Researcher: The target is the lysozyme inhibitor LprI N-terminal domain-containing protein from Cognatiyoonia koreensis, or possibly one domain of it.

Target sequence: MCSMRILLFVFLTAANPCFADLSSPEAQLRTFANCAGRLTAQLEFEWLMLDGNSAATQEQRQQIVDILNSMIPDGRGREVLAWRTDARAAQRGLLERAQFASDNTDAAWAKKAAARYLASCTAFLLS

Starting nanobody: EVQLVESGGGVVQPGGSLRLSCVASRITISRSEMAWYRQTPGNQRDWLATIYSNGRALYADSVKGRFTVSRDNAKNTVYLQMNSLRPEDTALYYCRDDLRDYWGQGTLVTVSS

This is the structural model for those sequences.
Amino acid sequence: MCSMRILLFVFLTAANPCFADLSSPEAQLRTFANCAGRLTAQLEFEWLMLDGNSAATQEQRQQIVDILNSMIPDGRGREVLAWRTDARAAQRGLLERAQFASDNTDAAWAKKAAARYLASCTAFLLS
Amino acid sequence: EVQLVESGGGVVQPGGSLRLSCVASRITISRSEMAWYRQTPGNQRDWLATIYSNGRALYADSVKGRFTVSRDNAKNTVYLQMNSLRPEDTALYYCRDDLRDYWGQGTLVTVSS
């Protein structure tokens, strides 16, 4: 049921950036590079914290990296590396704020943001 | 305790060849994207090549056609074959495990005319 109330409510709750853009080959490349970076940061953080989910995260990351690897055009490796690096740093920052920030409101926001970005990436792996 | 150790650097004339090795200890790199970088004084490390776990390699334009990255997972080692070396290839060469963000200490390559 696609009512205006449902769409408006979903829009308001979707103010967080869980949206992935697959509208063009260029958008697909950026999206998978971003996800490869974010999943790498997630895996690093889980290893640091001795989190039992790291094996599942590692497999999800590998699937995303395999998809990314299959779509990178020759000559664009440096650009894709930059996108992965930036996304990795962004996700790492959110995870560190979520775990270690002294301001509880900021930590809660960072935790929610990190989870939303990650969920948008792992959604590609549901079959 | 985790180490990436590069070797094979040295002095070579322009047009010459070198093969660099990067041996990992205390980690298994078979599932990692492994990369080579180089650095000249006063500059940031410059990406050269990445080899993915499935063996596909990507290269920077400056080295494509001259450098070949490869891996031997049984030896936990990554290689950089450098051919047709030029004076501008003179640098400290680093191996990196992009997955875990580990770096080696580097091996020096000098190409002198």

Numbering is sequential along each chain, with no antibody scheme. How does the nanobody sit?

Modeller: All structures and binding outcomes here are computed, not measured. The nanobody lies against a mostly helical surface. In CDR1, R31 pairs with target E59, and E33 with target R61 and R84. In CDR2, Y52, S53, N54, R56 and L58 follow the target from Q62 to I72. CDR3 rests L99 and R100 against target W47. The framework joins in: D46 and K64 pair with target R78 and D74, and the nanobody's own W47 lies against target G77, R78 and L81.

Researcher: What does L99S/D101H do in CDR3?

Modeller: It is predicted to destabilize the complex greatly. L99 lies against target W47 and R61, while D101 only grazes target R88. The variant has no reliable placement, perhaps because small, polar serine leaves the tryptophan uncovered.

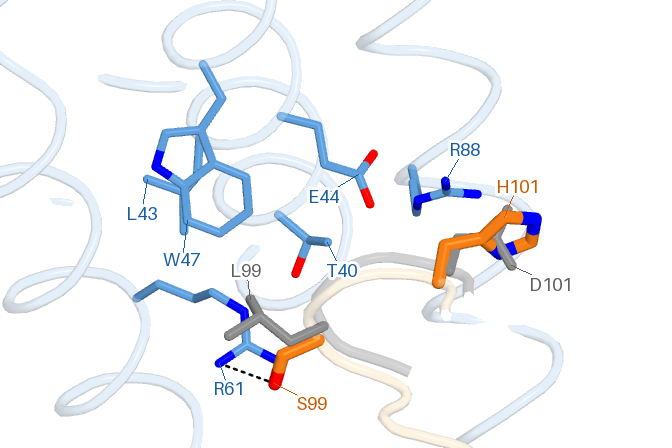
L99S/D101H near target W47, R61 and R88, with old side chains gray, new ones orange and target residues blue. Only one of the repeated predictions is pictured each time, with dashes for its possible hydrogen bonds; some don't hold up in repeat predictions, and the text doesn't count them.

Researcher: And S53L/L99F/D101E?

Modeller: It ranks far below the start. Leucine cannot keep the side-chain hydrogen bond from S53 to target Q62, and phenylalanine may crowd target W47. With no dependable structure, both explanations are guesses.

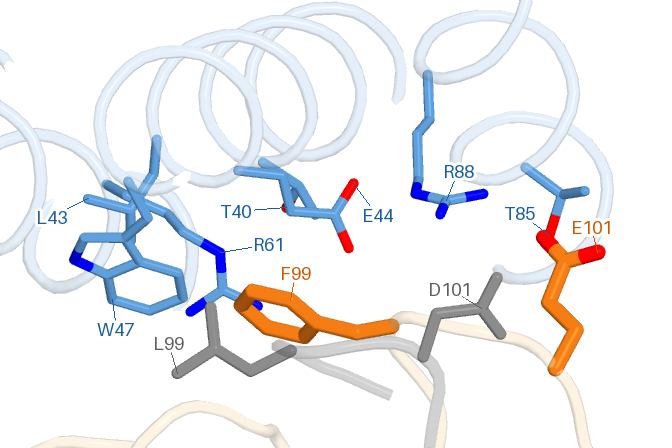
L99F/D101E near target W47, R61 and R88.

Researcher: How about S53R/N54S/L99Q?

Modeller: It ranks higher and becomes the best design so far. R53 lies along target Q62 and reaches D66 for a salt bridge. S54 keeps the hydrogen bond to target N69, and Q99 still contacts W47 and R61, though its backbone bond to R88 goes. Nanobody R31 loses target E59, and E33 and R56 lose some packing. The new charge pair may outweigh these losses, but its share isn't isolated.

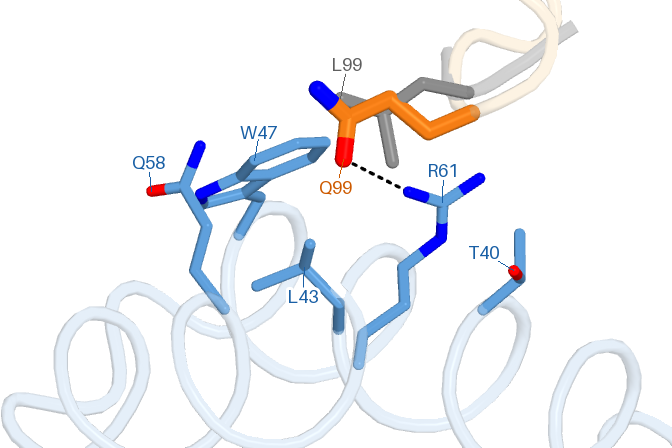
L99Q near target L43, W47 and R61.

Researcher: Building on that, what about R56S/Q99W?

Modeller: The predicted effect is strongly negative, and the binding position becomes uncertain. R56 hydrogen-bonds to the backbone of target N69 and I72 and now pairs with D74. Serine lacks that reach and charge, while tryptophan may be too bulky beside target W47.

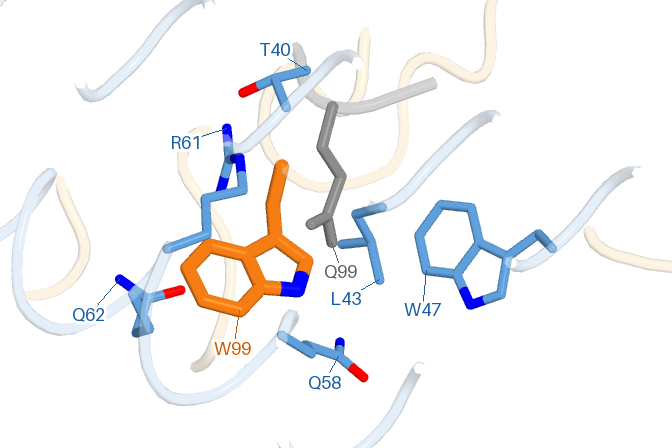
Q99W overlaid on the earlier pose, near target W47 and R61.

Researcher: What happens with Y52K/R56A/R100Y?

Modeller: This variant ranks much lower and settles nowhere convincingly. It removes the ring lying on target V65 and N69, strips away R56's polar links, and changes a contact with target W47. Any of these could matter.

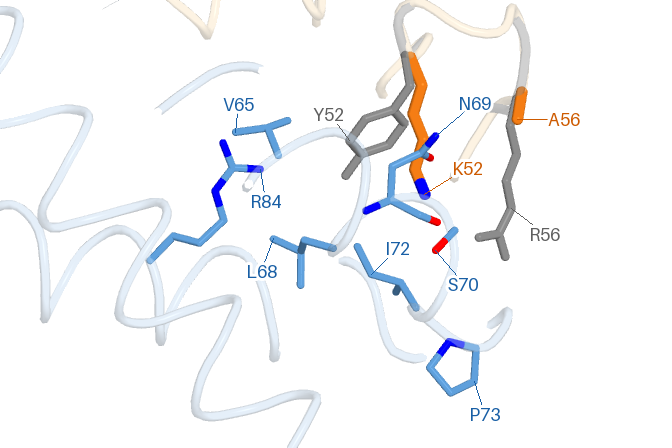
R56A/Y52K overlaid on the earlier pose, near target V65, N69 and I72.

Researcher: And Y52N/R56L/L58E, all in CDR2?

Modeller: A large destabilization is predicted, with no trustworthy arrangement. The chemistry looks mismatched: leucine cannot donate R56's hydrogen bonds, glutamate puts a charge where L58 meets hydrophobic target I72, and asparagine offers less surface than tyrosine.

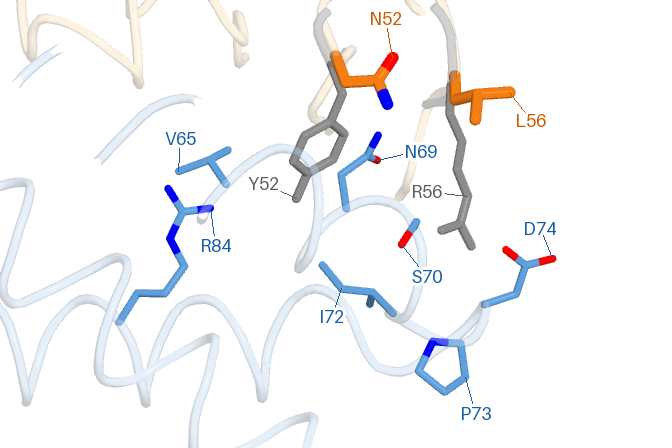
R56L/Y52N overlaid on the earlier pose, near target N69, I72 and D74.

Researcher: How does E33D/R53K fare?

Modeller: It ranks far lower, although both charges are preserved. No clear binding mode emerges. Shorter aspartate may not reach target R61 and R84, and lysine may not reproduce arginine's fit with target D66.

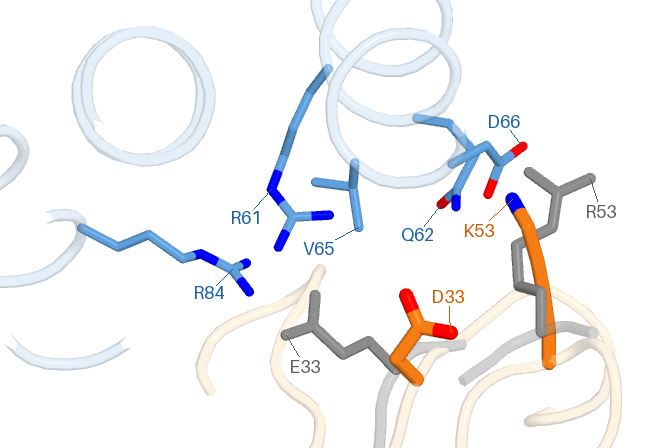
E33D/R53K overlaid on the earlier pose, near target R61, D66 and R84.

Researcher: What about Y52N/R56N/L58F?

Modeller: The predicted effect is heavily negative, leaving the placement unresolved. Asparagine can hydrogen-bond, but at 56 it cannot form a salt bridge with target D74. The replacements also reshape the surfaces facing target V65, N69 and I72.

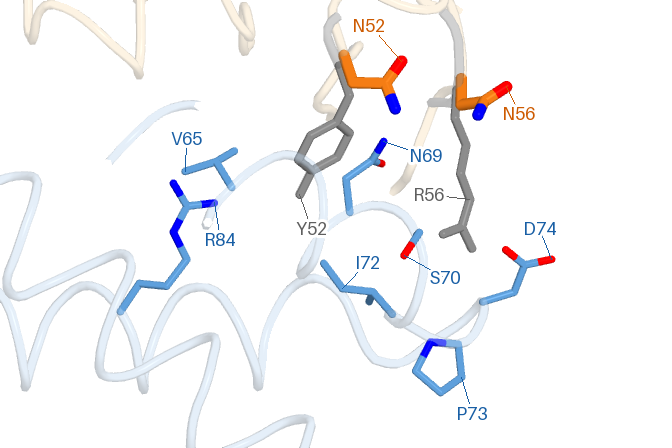
R56N/Y52N overlaid on the earlier pose, near target V65, N69 and D74.

Researcher: And R31V/Y52D/D98E?

Modeller: It is predicted to destabilize the complex severely, with no credible fit. R31 now only brushes target Q62, and D98 bonds to target R88 through backbone. That casts some suspicion on Y52D, which trades a ring for a charge beside target V65.

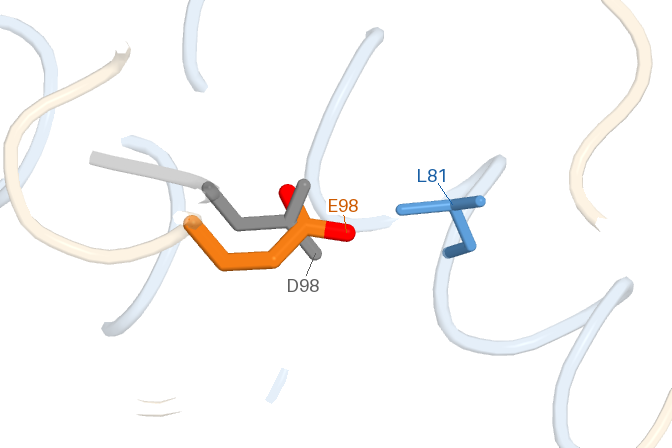
D98E overlaid on the earlier pose, near target L81.

Researcher: What does Y52D/D98K give?

Modeller: Another variant that ranks far lower and cannot be placed reliably. The ring at 52 goes again, and lysine brings positive charge toward target R61 and R84, where repulsion is plausible.

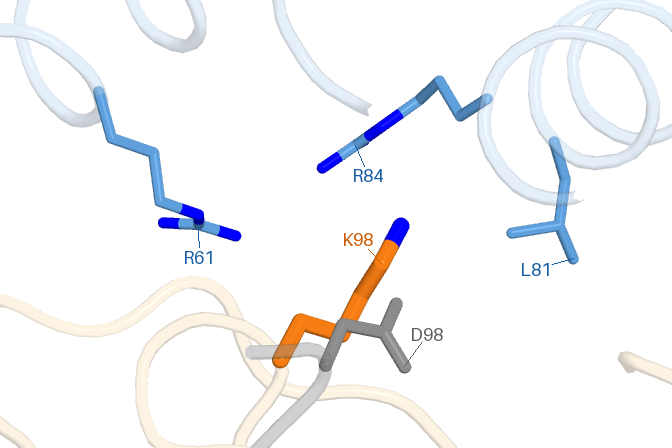
D98K overlaid on the earlier pose, near target R61, L81 and R84.

Researcher: How about Q99V/R100P in CDR3?

Modeller: It is predicted to stabilize the complex and is carried forward. V99 keeps target W47 and R61 and adds T40 and L43, while P100 still rests on W47. Compact, branched valine seems to suit this largely nonpolar patch. Proline may also stiffen the loop, so neither gets sole credit.

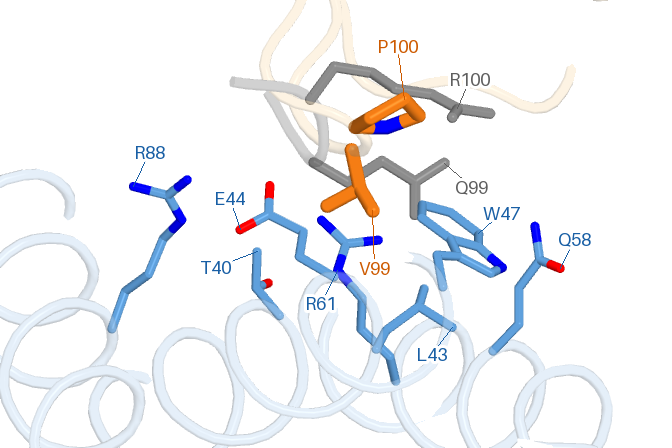
Q99V/R100P near target T40, L43, W47 and R61.

Researcher: From there, what does E33W/L58N/D101Y do?

Modeller: It ranks much lower, and the nanobody binds differently in the prediction. E33 and D101 had been paired with target R84 and R88. Now W33 meets target A90, Y101 meets target W109, K112 and A113, and N58 has no lasting contact in place of I72. Removing acids from an arginine-rich surface may explain the move.

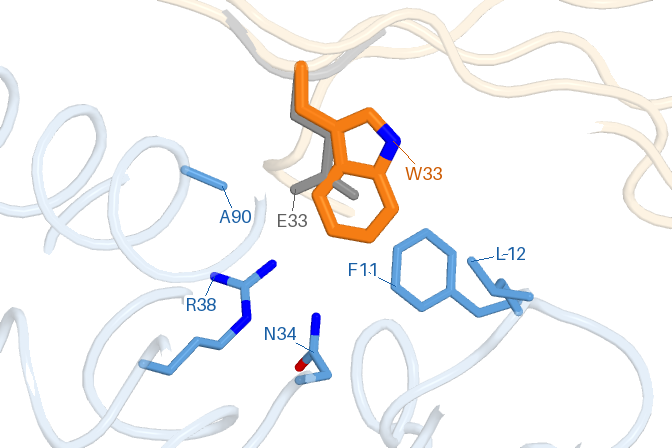
E33W near target R38 and A90, with the earlier binder overlaid on the variant's pose.

Researcher: And Y52R/R56H/D101S?

Modeller: The predicted effect is sharply negative, with no dependable geometry. Serine gives up the salt bridge to target R88, histidine is probably too short to replace R56 at target D74, and arginine displaces the ring beside target N69.

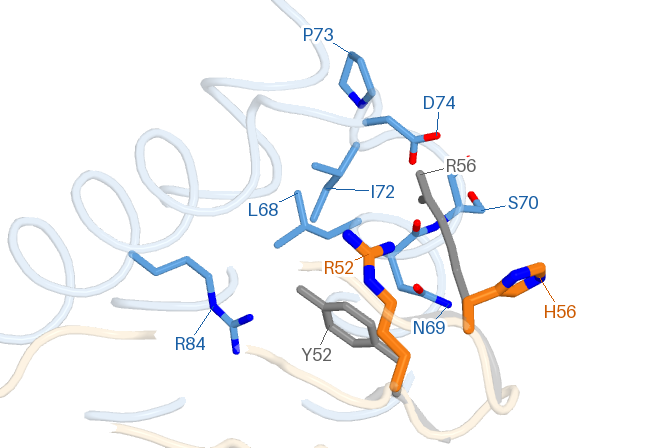
R56H/Y52R overlaid on the earlier pose, near target N69, I72 and D74.

Researcher: What about S32D/Y52H?

Modeller: It ranks higher, making it the best design so far. Y52 simply lay against target N69, whereas H52 both contacts and hydrogen-bonds to D66 and N69. A smaller, polar ring appears to suit those partners. Nanobody E33 regains target V65, though D101 now sits near the like-charged target E44. Position 32, in CDR1, has no persistent target contact before or after, so any contribution is presumably indirect.

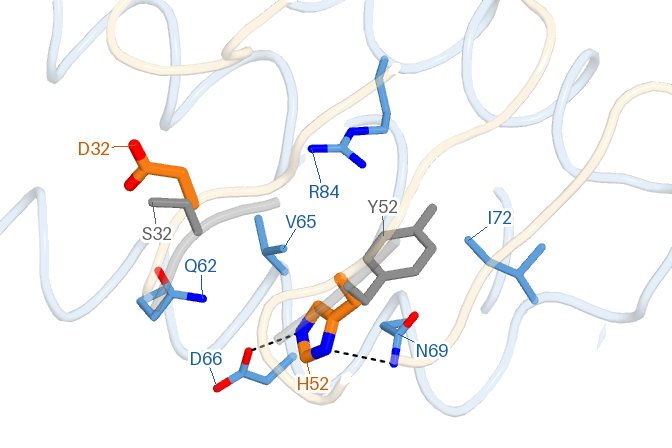
Y52H/S32D near target V65, D66 and N69.

Researcher: How does H52Q/R56L/D98N compare with that?

Modeller: It is predicted to destabilize the complex substantially, and its position is unclear. D98 now pairs with target R61 and R84, and asparagine removes that charge. The histidine ring and R56's polar links go too, so the cause cannot be singled out.

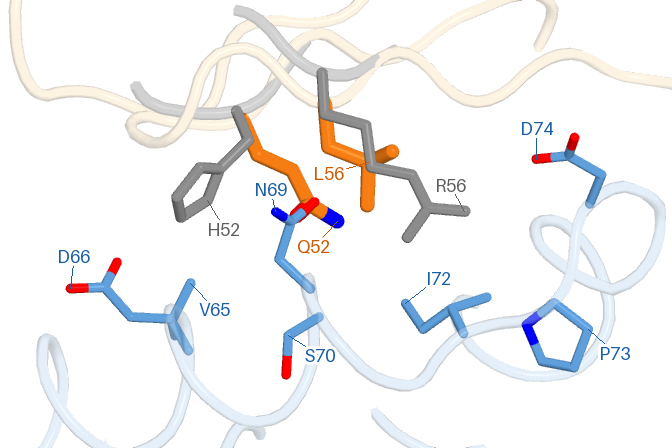
R56L/H52Q overlaid on the earlier pose, near target D66, N69 and D74.

Researcher: And R56N/L58G?

Modeller: It ranks far lower, without a reliable structure. Glycine has no side chain to cover target I72, and asparagine cannot supply the charge for D74. Together they probably loosen the hold on this target loop.

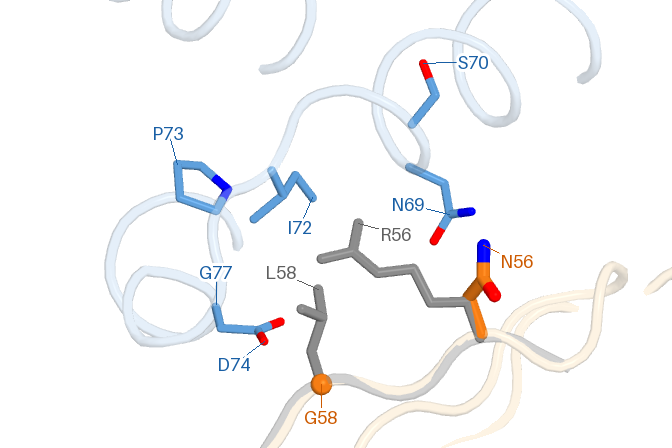
R56N/L58G overlaid on the earlier pose, near target N69, I72 and D74.

Researcher: Which design comes out best overall?

Modeller: The one carrying S32D/Y52H/S53R/N54S/L99V/R100P. It ranks far above the start, and its interface is predicted with confidence.

Final sequence: EVQLVESGGGVVQPGGSLRLSCVASRITISRDEMAWYRQTPGNQRDWLATIHRSGRALYADSVKGRFTVSRDNAKNTVYLQMNSLRPEDTALYYCRDDVPDYWGQGTLVTVSS

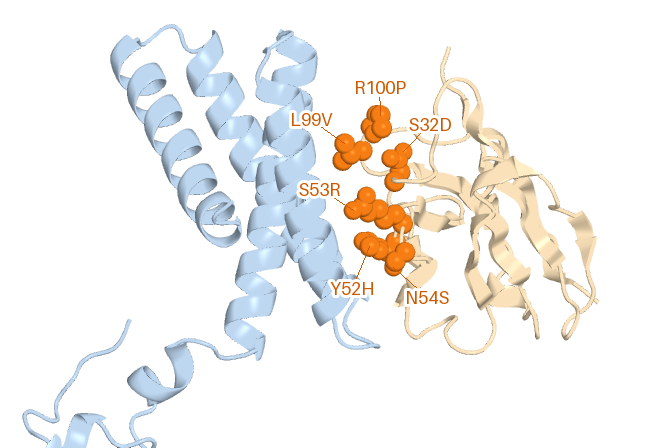
The whole final complex, with the target pale blue, the nanobody pale orange and side chains that differ from the start as orange spheres.

Researcher: What does this target want from a binder?

Modeller: The predictions favor acids facing its arginines: nanobody E33 and D98 at target R61 and R84, and framework D46 at R78. Along CDR2, they favor a small polar ring at 52 for target D66 and N69, arginine at 53 for D66, and arginine at 56 for D74 and the nearby backbone. Every variant replacing R56 ranks far lower, though none changes it alone.

They also favor nonpolar cover: L58 on target I72, framework W47 on target G77, R78 and L81, and a compact residue such as valine at 99 against target T40, W47 and R61.

The variants suggest avoiding serine or large aromatics at 99, charged side chains at 52, and the loss of those acids or of L58. Even charge-preserving replacements can upset the predicted fit. Nanobody R96 and D101 remain near like charges, target R88 and E44, and whether relieving that would help is unknown.